# Mutating a minibinder against a bacterial four helix bundle protein

The target is a bacterial four helix bundle protein.

Target sequence: MAKDPSRGEFRKRLYFFTLKLIEFIDQLPKDNVSQRIGDELFGSGTSVISSYIEASAATSTKEINIHTIASLKYANECKLWLALVRDSKRAKPEKVKWFLDELDDISKILADSIKK

Starting binder: MEDIEKLAKKLAGSSSPLQKKAYGMLKFVAMAGVDKEKIKELEELISKENIDEEIYDEINKLARKIFRDNRKEILEKLQ

Computed backbone of the complex, before any changes:
Amino acid sequence: MAKDPSRGEFRKRLYFFTLKLIEFIDQLPKDNVSQRIGDELFGSGTSVISSYIEASAATSTKEINIHTIASLKYANECKLWLALVRDSKRAKPEKVKWFLDELDDISKILADSIKK
Amino acid sequence: MEDIEKLAKKLAGSSSPLQKKAYGMLKFVAMAGVDKEKIKELEELISKENIDEEIYDEINKLARKIFRDNRKEILEKLQ
């Protein structure tokens, strides 16, 4: 019986990403706009991993794809909010770059796992 | 005794965007296995039939506080 260890590693990668993102959000400036963007980031970021877990629990290809596509959409939503943080100068660009690079990798992995 | 994860999965069939994000937060908190008493409070807020912007803001703030307060324990579990 073959196991798929790459799925376990990716799940751990998503957990680590999510915790790093939450730490980043907590360090955003305390003004109303920064806190609102942080709220959007928190909701989108936790939804990446929660949607992925839904896909992992699904049994049909159609349902697996639905949840994987949802996870991908949330990853793209995170990219949008992170770009706004960077471009509005609410965090240092190098801090934001790590998250954007990680999301590029995460998005590619999610897109590659969508079955036709 | 019902699993928080099962409740969140069952209710995730809701089409409301705020409900979907709230369920994602509850699911992540439950998977992290932190503070049972704080999870109860979060679960109660999410169980409300109408998650409007005010209730969603309360859920978001509580979930963020739970992760901040338990960050060390959560990181140890991811080790």

Every structure and outcome here is a computed prediction, with nothing measured in a lab.

## Helix 2 and the far end of the binder

What does M25P/A32V do to the starting design?

Prediction: It is expected to enhance affinity greatly. The starting design has no reliable placement on the target, whereas this mutant does. In binder helix 2, P25 rests against the target's F42, while V32 only grazes target I49 and I53. Proline's compact ring may suit the aromatic surface better than a long, flexible methionine, though neither mutation is tested alone. This mutant becomes the reference, the design on which further mutations are made.

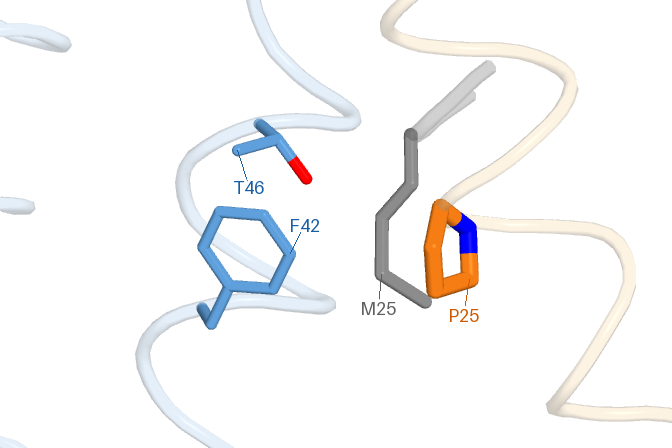
M25P beside target F42 and T46, with the old side chain gray, the new one orange and target residues blue. Here and below, any dashes link polar atoms that lie close in one sampled model; a bond that most other predictions lack is treated as absent in the text.

How does K27T/L75K compare with this reference?

Prediction: It scores far below, and the reference stays. Binder K27 forms a salt bridge with target E54, which the neutral T27 trades for contact with target S50. In helix 5, L75 lies against target Y15, but K75 merely brushes target E23. The binder shifts, bringing its F28, M31 and V32 onto Y15. Losing a charge pair and a hydrophobic contact together probably unsettles the original arrangement.

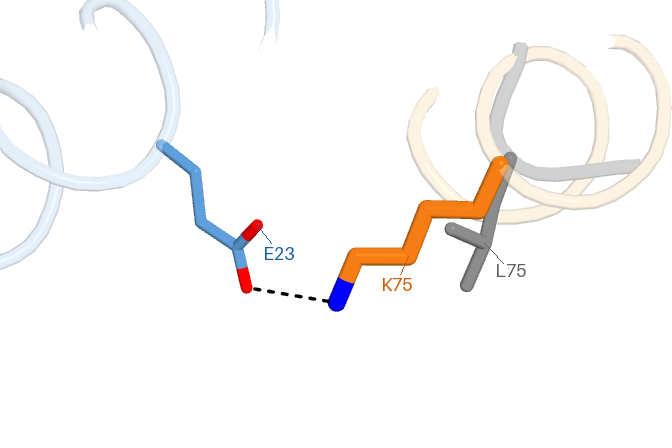
L75K near target E23, with the old binder laid onto the new pose.

## Helices 2 and 4 across the target's face

What happens with F67S/R68H?

Prediction: The pair is expected to be severely damaging and is dropped. In the reference, binder F67 covers target Y15, T18, L19 and I22, and its neighbor R68 pairs with target D26. The mutant cannot be placed with confidence. Serine is likely too small and polar for that largely hydrophobic patch, and histidine, shorter and mostly uncharged, is a poor substitute for arginine beside an aspartate.

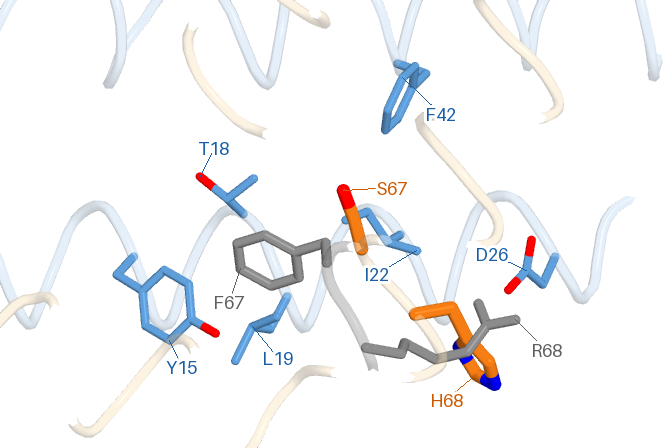
F67S/R68H with target Y15, T18, L19, I22, D26 and F42.

How does F28Y/E53K fare?

Prediction: It is a much poorer predicted binder, so the reference stands. Binder F28 sits among target T18, I22, F42, T46 and I49, and binder E53 forms a salt bridge with target R36. No dependable complex emerges for the mutant. Tyrosine brings a hydroxyl that may be costly to bury, and lysine turns an attraction to R36 into a likely repulsion. Either could be responsible.

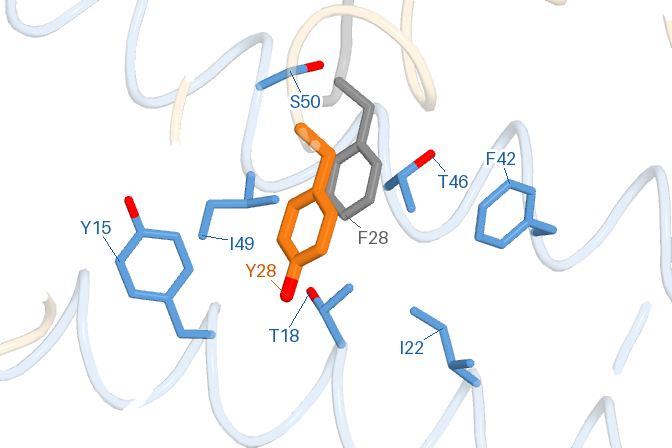
F28Y among target Y15, T18, I22, F42, T46, I49 and S50.

What is the effect of A63V/R68M?

Prediction: It is expected to reduce affinity sharply and is not kept. Binder position 63 touches target F42 as either alanine or valine, while M68 gives up the salt bridge to target D26 and leans on E23 instead. Elsewhere, binder F28 leaves target T18, F42 and T46 for Y15, and binder F67 and L78 gain contacts with target Y15 and R11, respectively. The missing charge pair is a plausible cause, as is crowding by the branched valine.

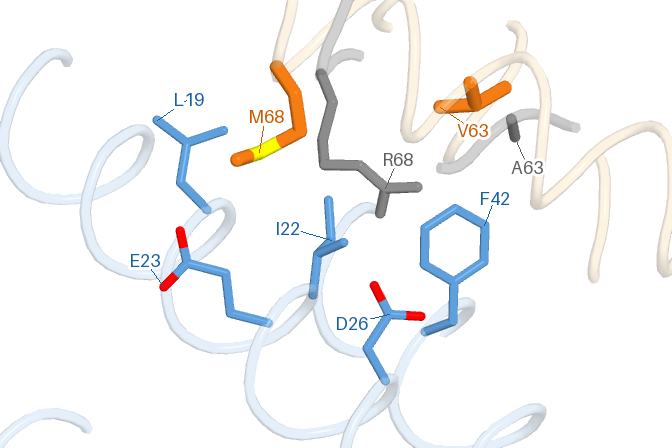
A63V/R68M with target L19, I22, E23, D26 and F42.

Where does N60F/R68Y stand against the reference?

Prediction: It scores far below and is set aside. Binder F60 keeps the contact with target F42 but cannot make asparagine's hydrogen bond to target D39. Binder Y68 lies on target L19 in place of pairing with D26, and the whole binder shifts. Aromatic bulk does not seem to repay the loss of these polar links.

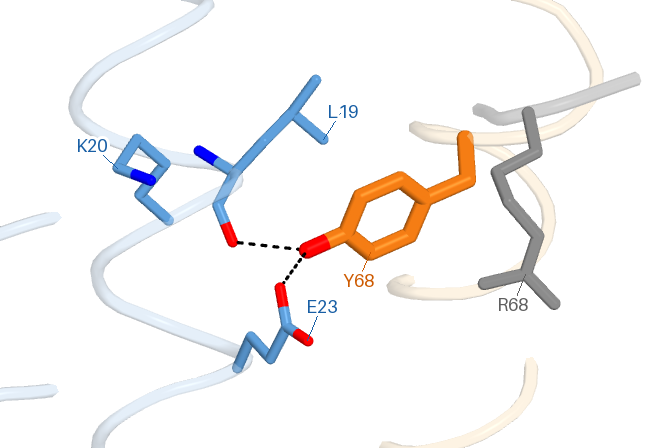
R68Y near target L19, K20 and E23, with the old binder laid onto the new pose.

What follows from K21R/Y56F?

Prediction: This mutant is expected to be a weaker binder, leaving the reference in place. Binder K21 forms a salt bridge with target E40. R21 still touches E40 but pairs with target D39, bringing its positive charge close to target R36, which may be unfavorable. Binder residue 56 rests on D39 with or without its hydroxyl. The contacts of binder F28 and F67 also rearrange, so the cause is uncertain.

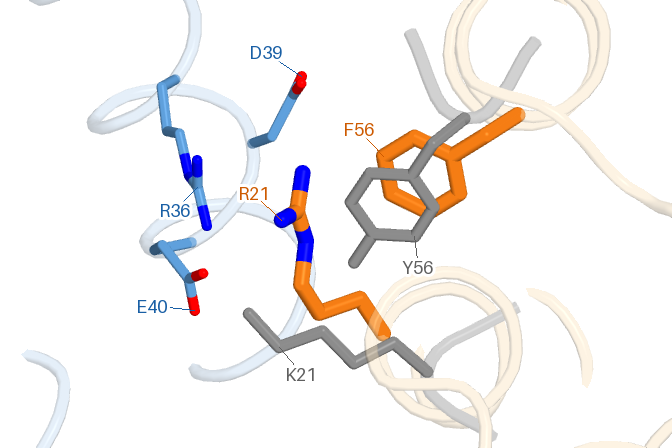
K21R/Y56F with target R36, D39 and E40.

What does N60Q/R64H do?

Prediction: It is predicted to be highly damaging and is discarded. In the reference, binder R64 does two jobs, lying along target I22, I25 and F42 while its charged tip pairs with D26. Binder N60 hydrogen-bonds to target D39 and touches F42. The mutant has no trustworthy docking arrangement. Histidine probably lacks the reach and charge needed, and glutamine's extra carbon may misplace the amide.

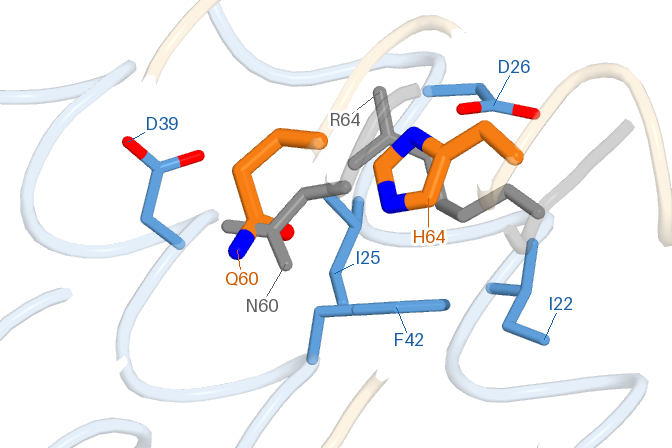
N60Q/R64H with target I22, I25, D26, D39 and F42.

How does M31Q/F67I compare?

Prediction: It is a better predicted binder and becomes the reference. Binder Q31 keeps methionine's contacts with target S50 and I53, loses the one with E54, and adds a hydrogen bond to the S50 backbone. Binder I67 sits against target I22 and F42, with a backbone hydrogen bond to Y15. The added hydrogen bonds and a compact hydrophobic residue at 67 may both help.

Binder P25 also gains contact with target G43, and binder K27 with target S50. Binder F28 leaves target T18, F42 and T46, as it does in several poorer mutants, so that loss alone is unlikely to explain their results.

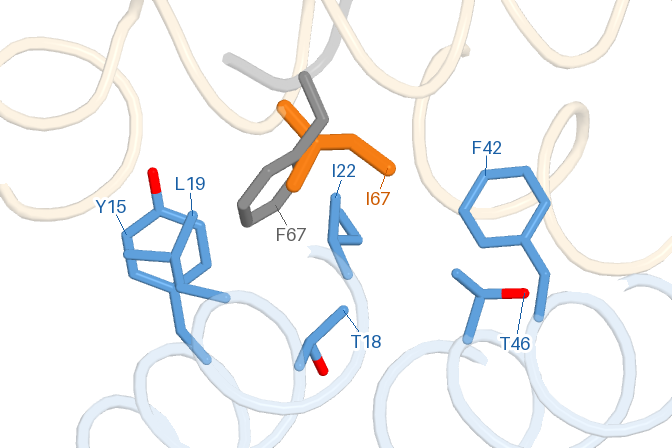
F67I with target Y15, T18, L19, I22, F42 and T46.

## Around the target's Y15

What does I67V/I74P do to the new reference?

Prediction: It is expected to reduce affinity greatly, and neither mutation is kept. Binder I67 and I74 both meet target Y15 in the reference, but the mutant's position on the target is unresolved. Valine may fall short of target I22 and F42. Proline, which lacks a backbone amide hydrogen, may distort binder helix 5.

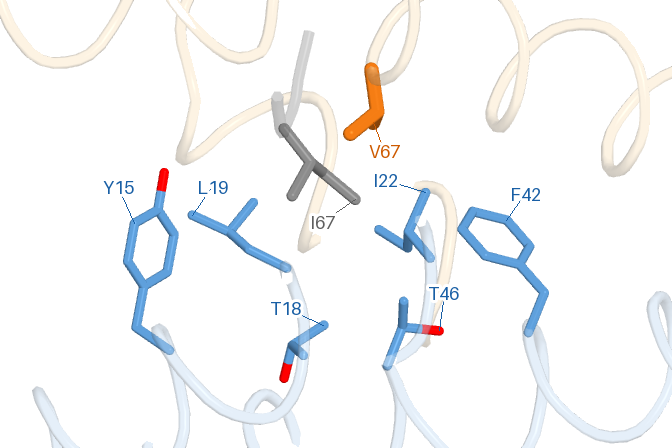
I67V with target Y15, T18, L19, I22, F42 and T46.

What about F28I/I74V?

Prediction: It scores far below the reference, which is retained. Binder F28 now spans target Y15, I49 and I53, with binder I74 also against Y15. Both replacements are hydrophobic but smaller, and no convincing complex results. Size and shape apparently matter at one or both positions, beyond hydrophobicity alone.

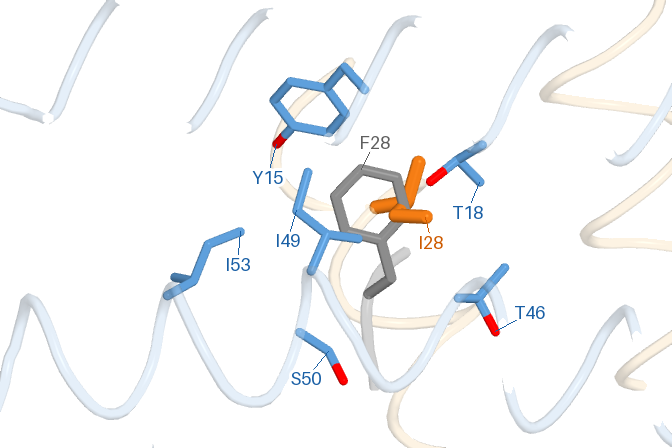
F28I among target Y15, T18, T46, I49, S50 and I53.

How does Y56N/I67N fare?

Prediction: It is expected to be a far weaker binder and is dropped. The mutations remove the binder ring that rests on target D39 and put a polar amide where isoleucine meets target I22 and F42. The mutant finds no reliable placement. Together with the earlier serine mutant, this suggests that position 67 needs a nonpolar side chain, although both cases carry a second mutation.

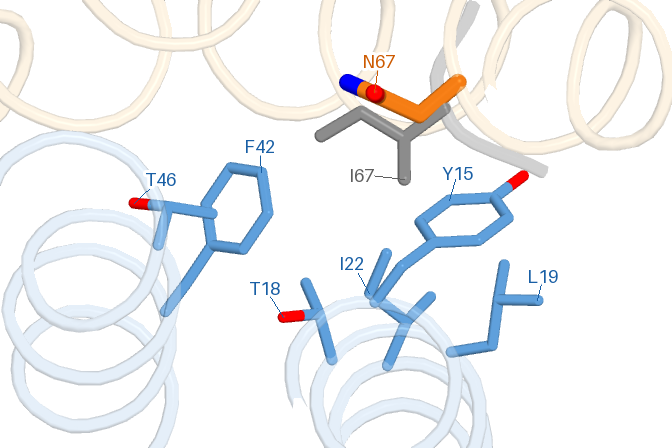
I67N with target Y15, T18, L19, I22, F42 and T46, the mutant laid onto the earlier design's pose.

What is the effect of R71P/L75Q?

Prediction: The result is a poorer predicted binder, and the reference is unchanged. Both binder positions still touch target Y15, but P71 loses arginine's contact with target L19, and Q75 loses leucine's contacts with target K12 and F16. Thinner packing along helix 5 may account for the decline.

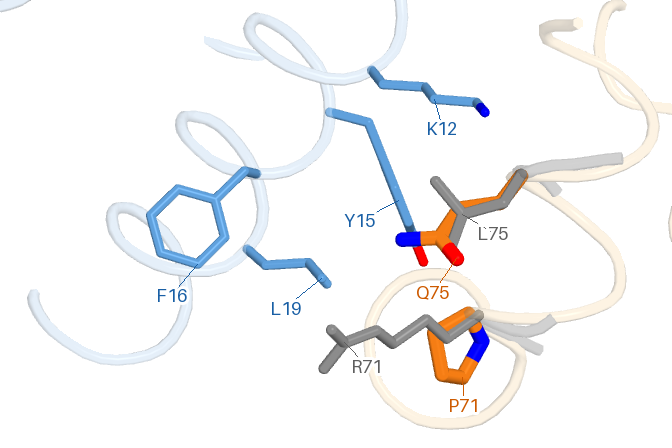
R71P/L75Q with target K12, Y15, F16 and L19.

## Along the target's F42 to E54, and nearby

What happens with G24P/R71P?

Prediction: It scores far above the reference and replaces it. Binder G24 only skims target G43, T46, S47 and S50, whereas P24 settles onto G43. Binder P71 again touches target Y15 without L19. Elsewhere, binder N60 gains a hydrogen bond to target D39, and binder R64 a contact with target I25.

Because R71P also appears in the preceding, poorer mutant, G24P is the likelier source of the gain, although it is not tested alone. Proline may fill the space over a target glycine while stiffening the binder's backbone.

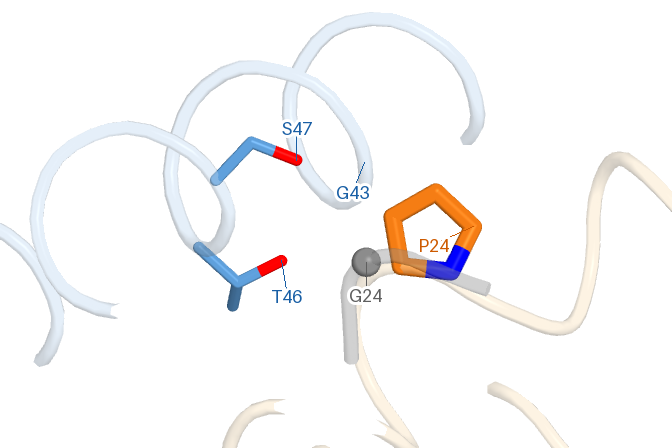
G24P with target G43, T46 and S47.

Where does P25F/K27V stand?

Prediction: It is expected to be very damaging and is not carried forward. In the reference, binder P25 fits against target F42 and G43, and binder K27 lies along target S50 and forms a salt bridge with E54. The mutant cannot be docked with any certainty. Phenylalanine may be too large for this close approach, and valine cannot supply the charge pair.

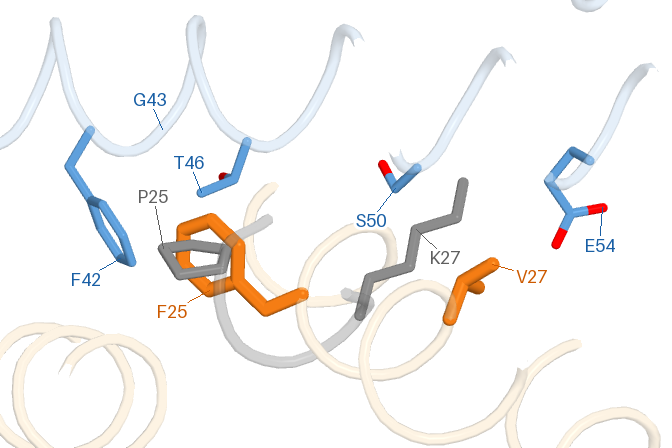
P25F/K27V with target F42, G43, T46, S50 and E54.

What does Q31M/R64P do?

Prediction: It is a much poorer predicted binder, and the reference holds. Binder M31 touches target S50, I53 and E54 but loses the hydrogen bond to the S50 backbone. Binder P64 keeps target I22 and F42 while losing I25 and the D26 salt bridge, and binder P25, F28 and Y56 also shed contacts. Since methionine at 31 is compatible with an earlier reference, proline within helix 4 is the stronger suspect, though both may contribute.

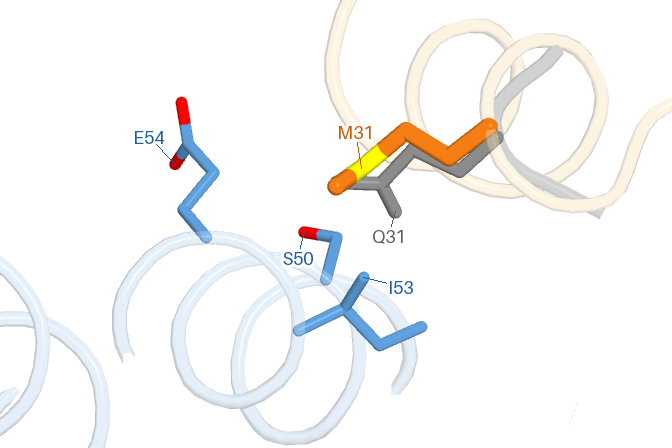
Q31M with target S50, I53 and E54.

## The whole interface

The best design carries G24P/M25P/M31Q/A32V/F67I/R71P. It scores far above the starting design, and its interface is predicted with confidence.

Final binder: MEDIEKLAKKLAGSSSPLQKKAYPPLKFVAQVGVDKEKIKELEELISKENIDEEIYDEINKLARKIIRDNPKEILEKLQ

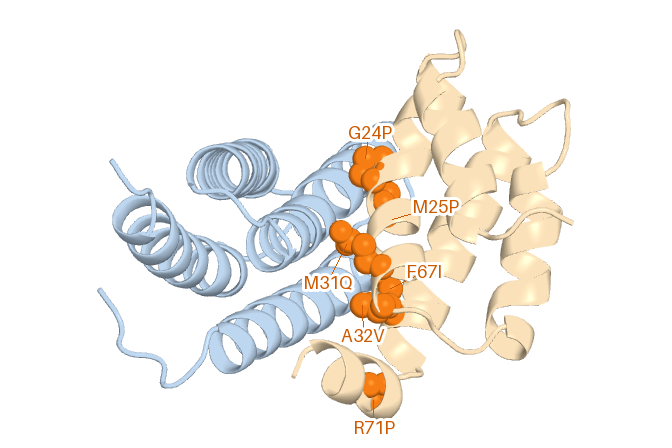
The final complex, with the target pale blue, the binder pale orange and side chains that differ from the start as orange spheres.

What does this target want from a binder?

In binder helix 2, the predictions favor compact prolines at 24 and 25 against target G43 and F42, a phenylalanine at 28 across target Y15, I49 and I53, and a glutamine at 31 that can hydrogen-bond to the backbone of target S50. In helices 4 and 5 they favor nonpolar packing, with a small A63 on target F42, I67 on target I22 and F42, and I74, L75 and L78 around target Y15.

Around that core, they favor matched polar partners: binder K21 with target E40, K27 with target E54, E53 with target R36, N60 with target D39, and both R64 and R68 with target D26.

Mutations come in pairs throughout, so lessons about single positions remain inferences. With that caution, the predictions argue against removing or reversing those charges, putting polar residues at 67 or 75, trimming 28 or 74, and adding bulk at 25. Proline depends on its setting: the favored design has it at 24, 25 and 71, while mutants carrying it at 64 or 74 are expected to bind far more weakly.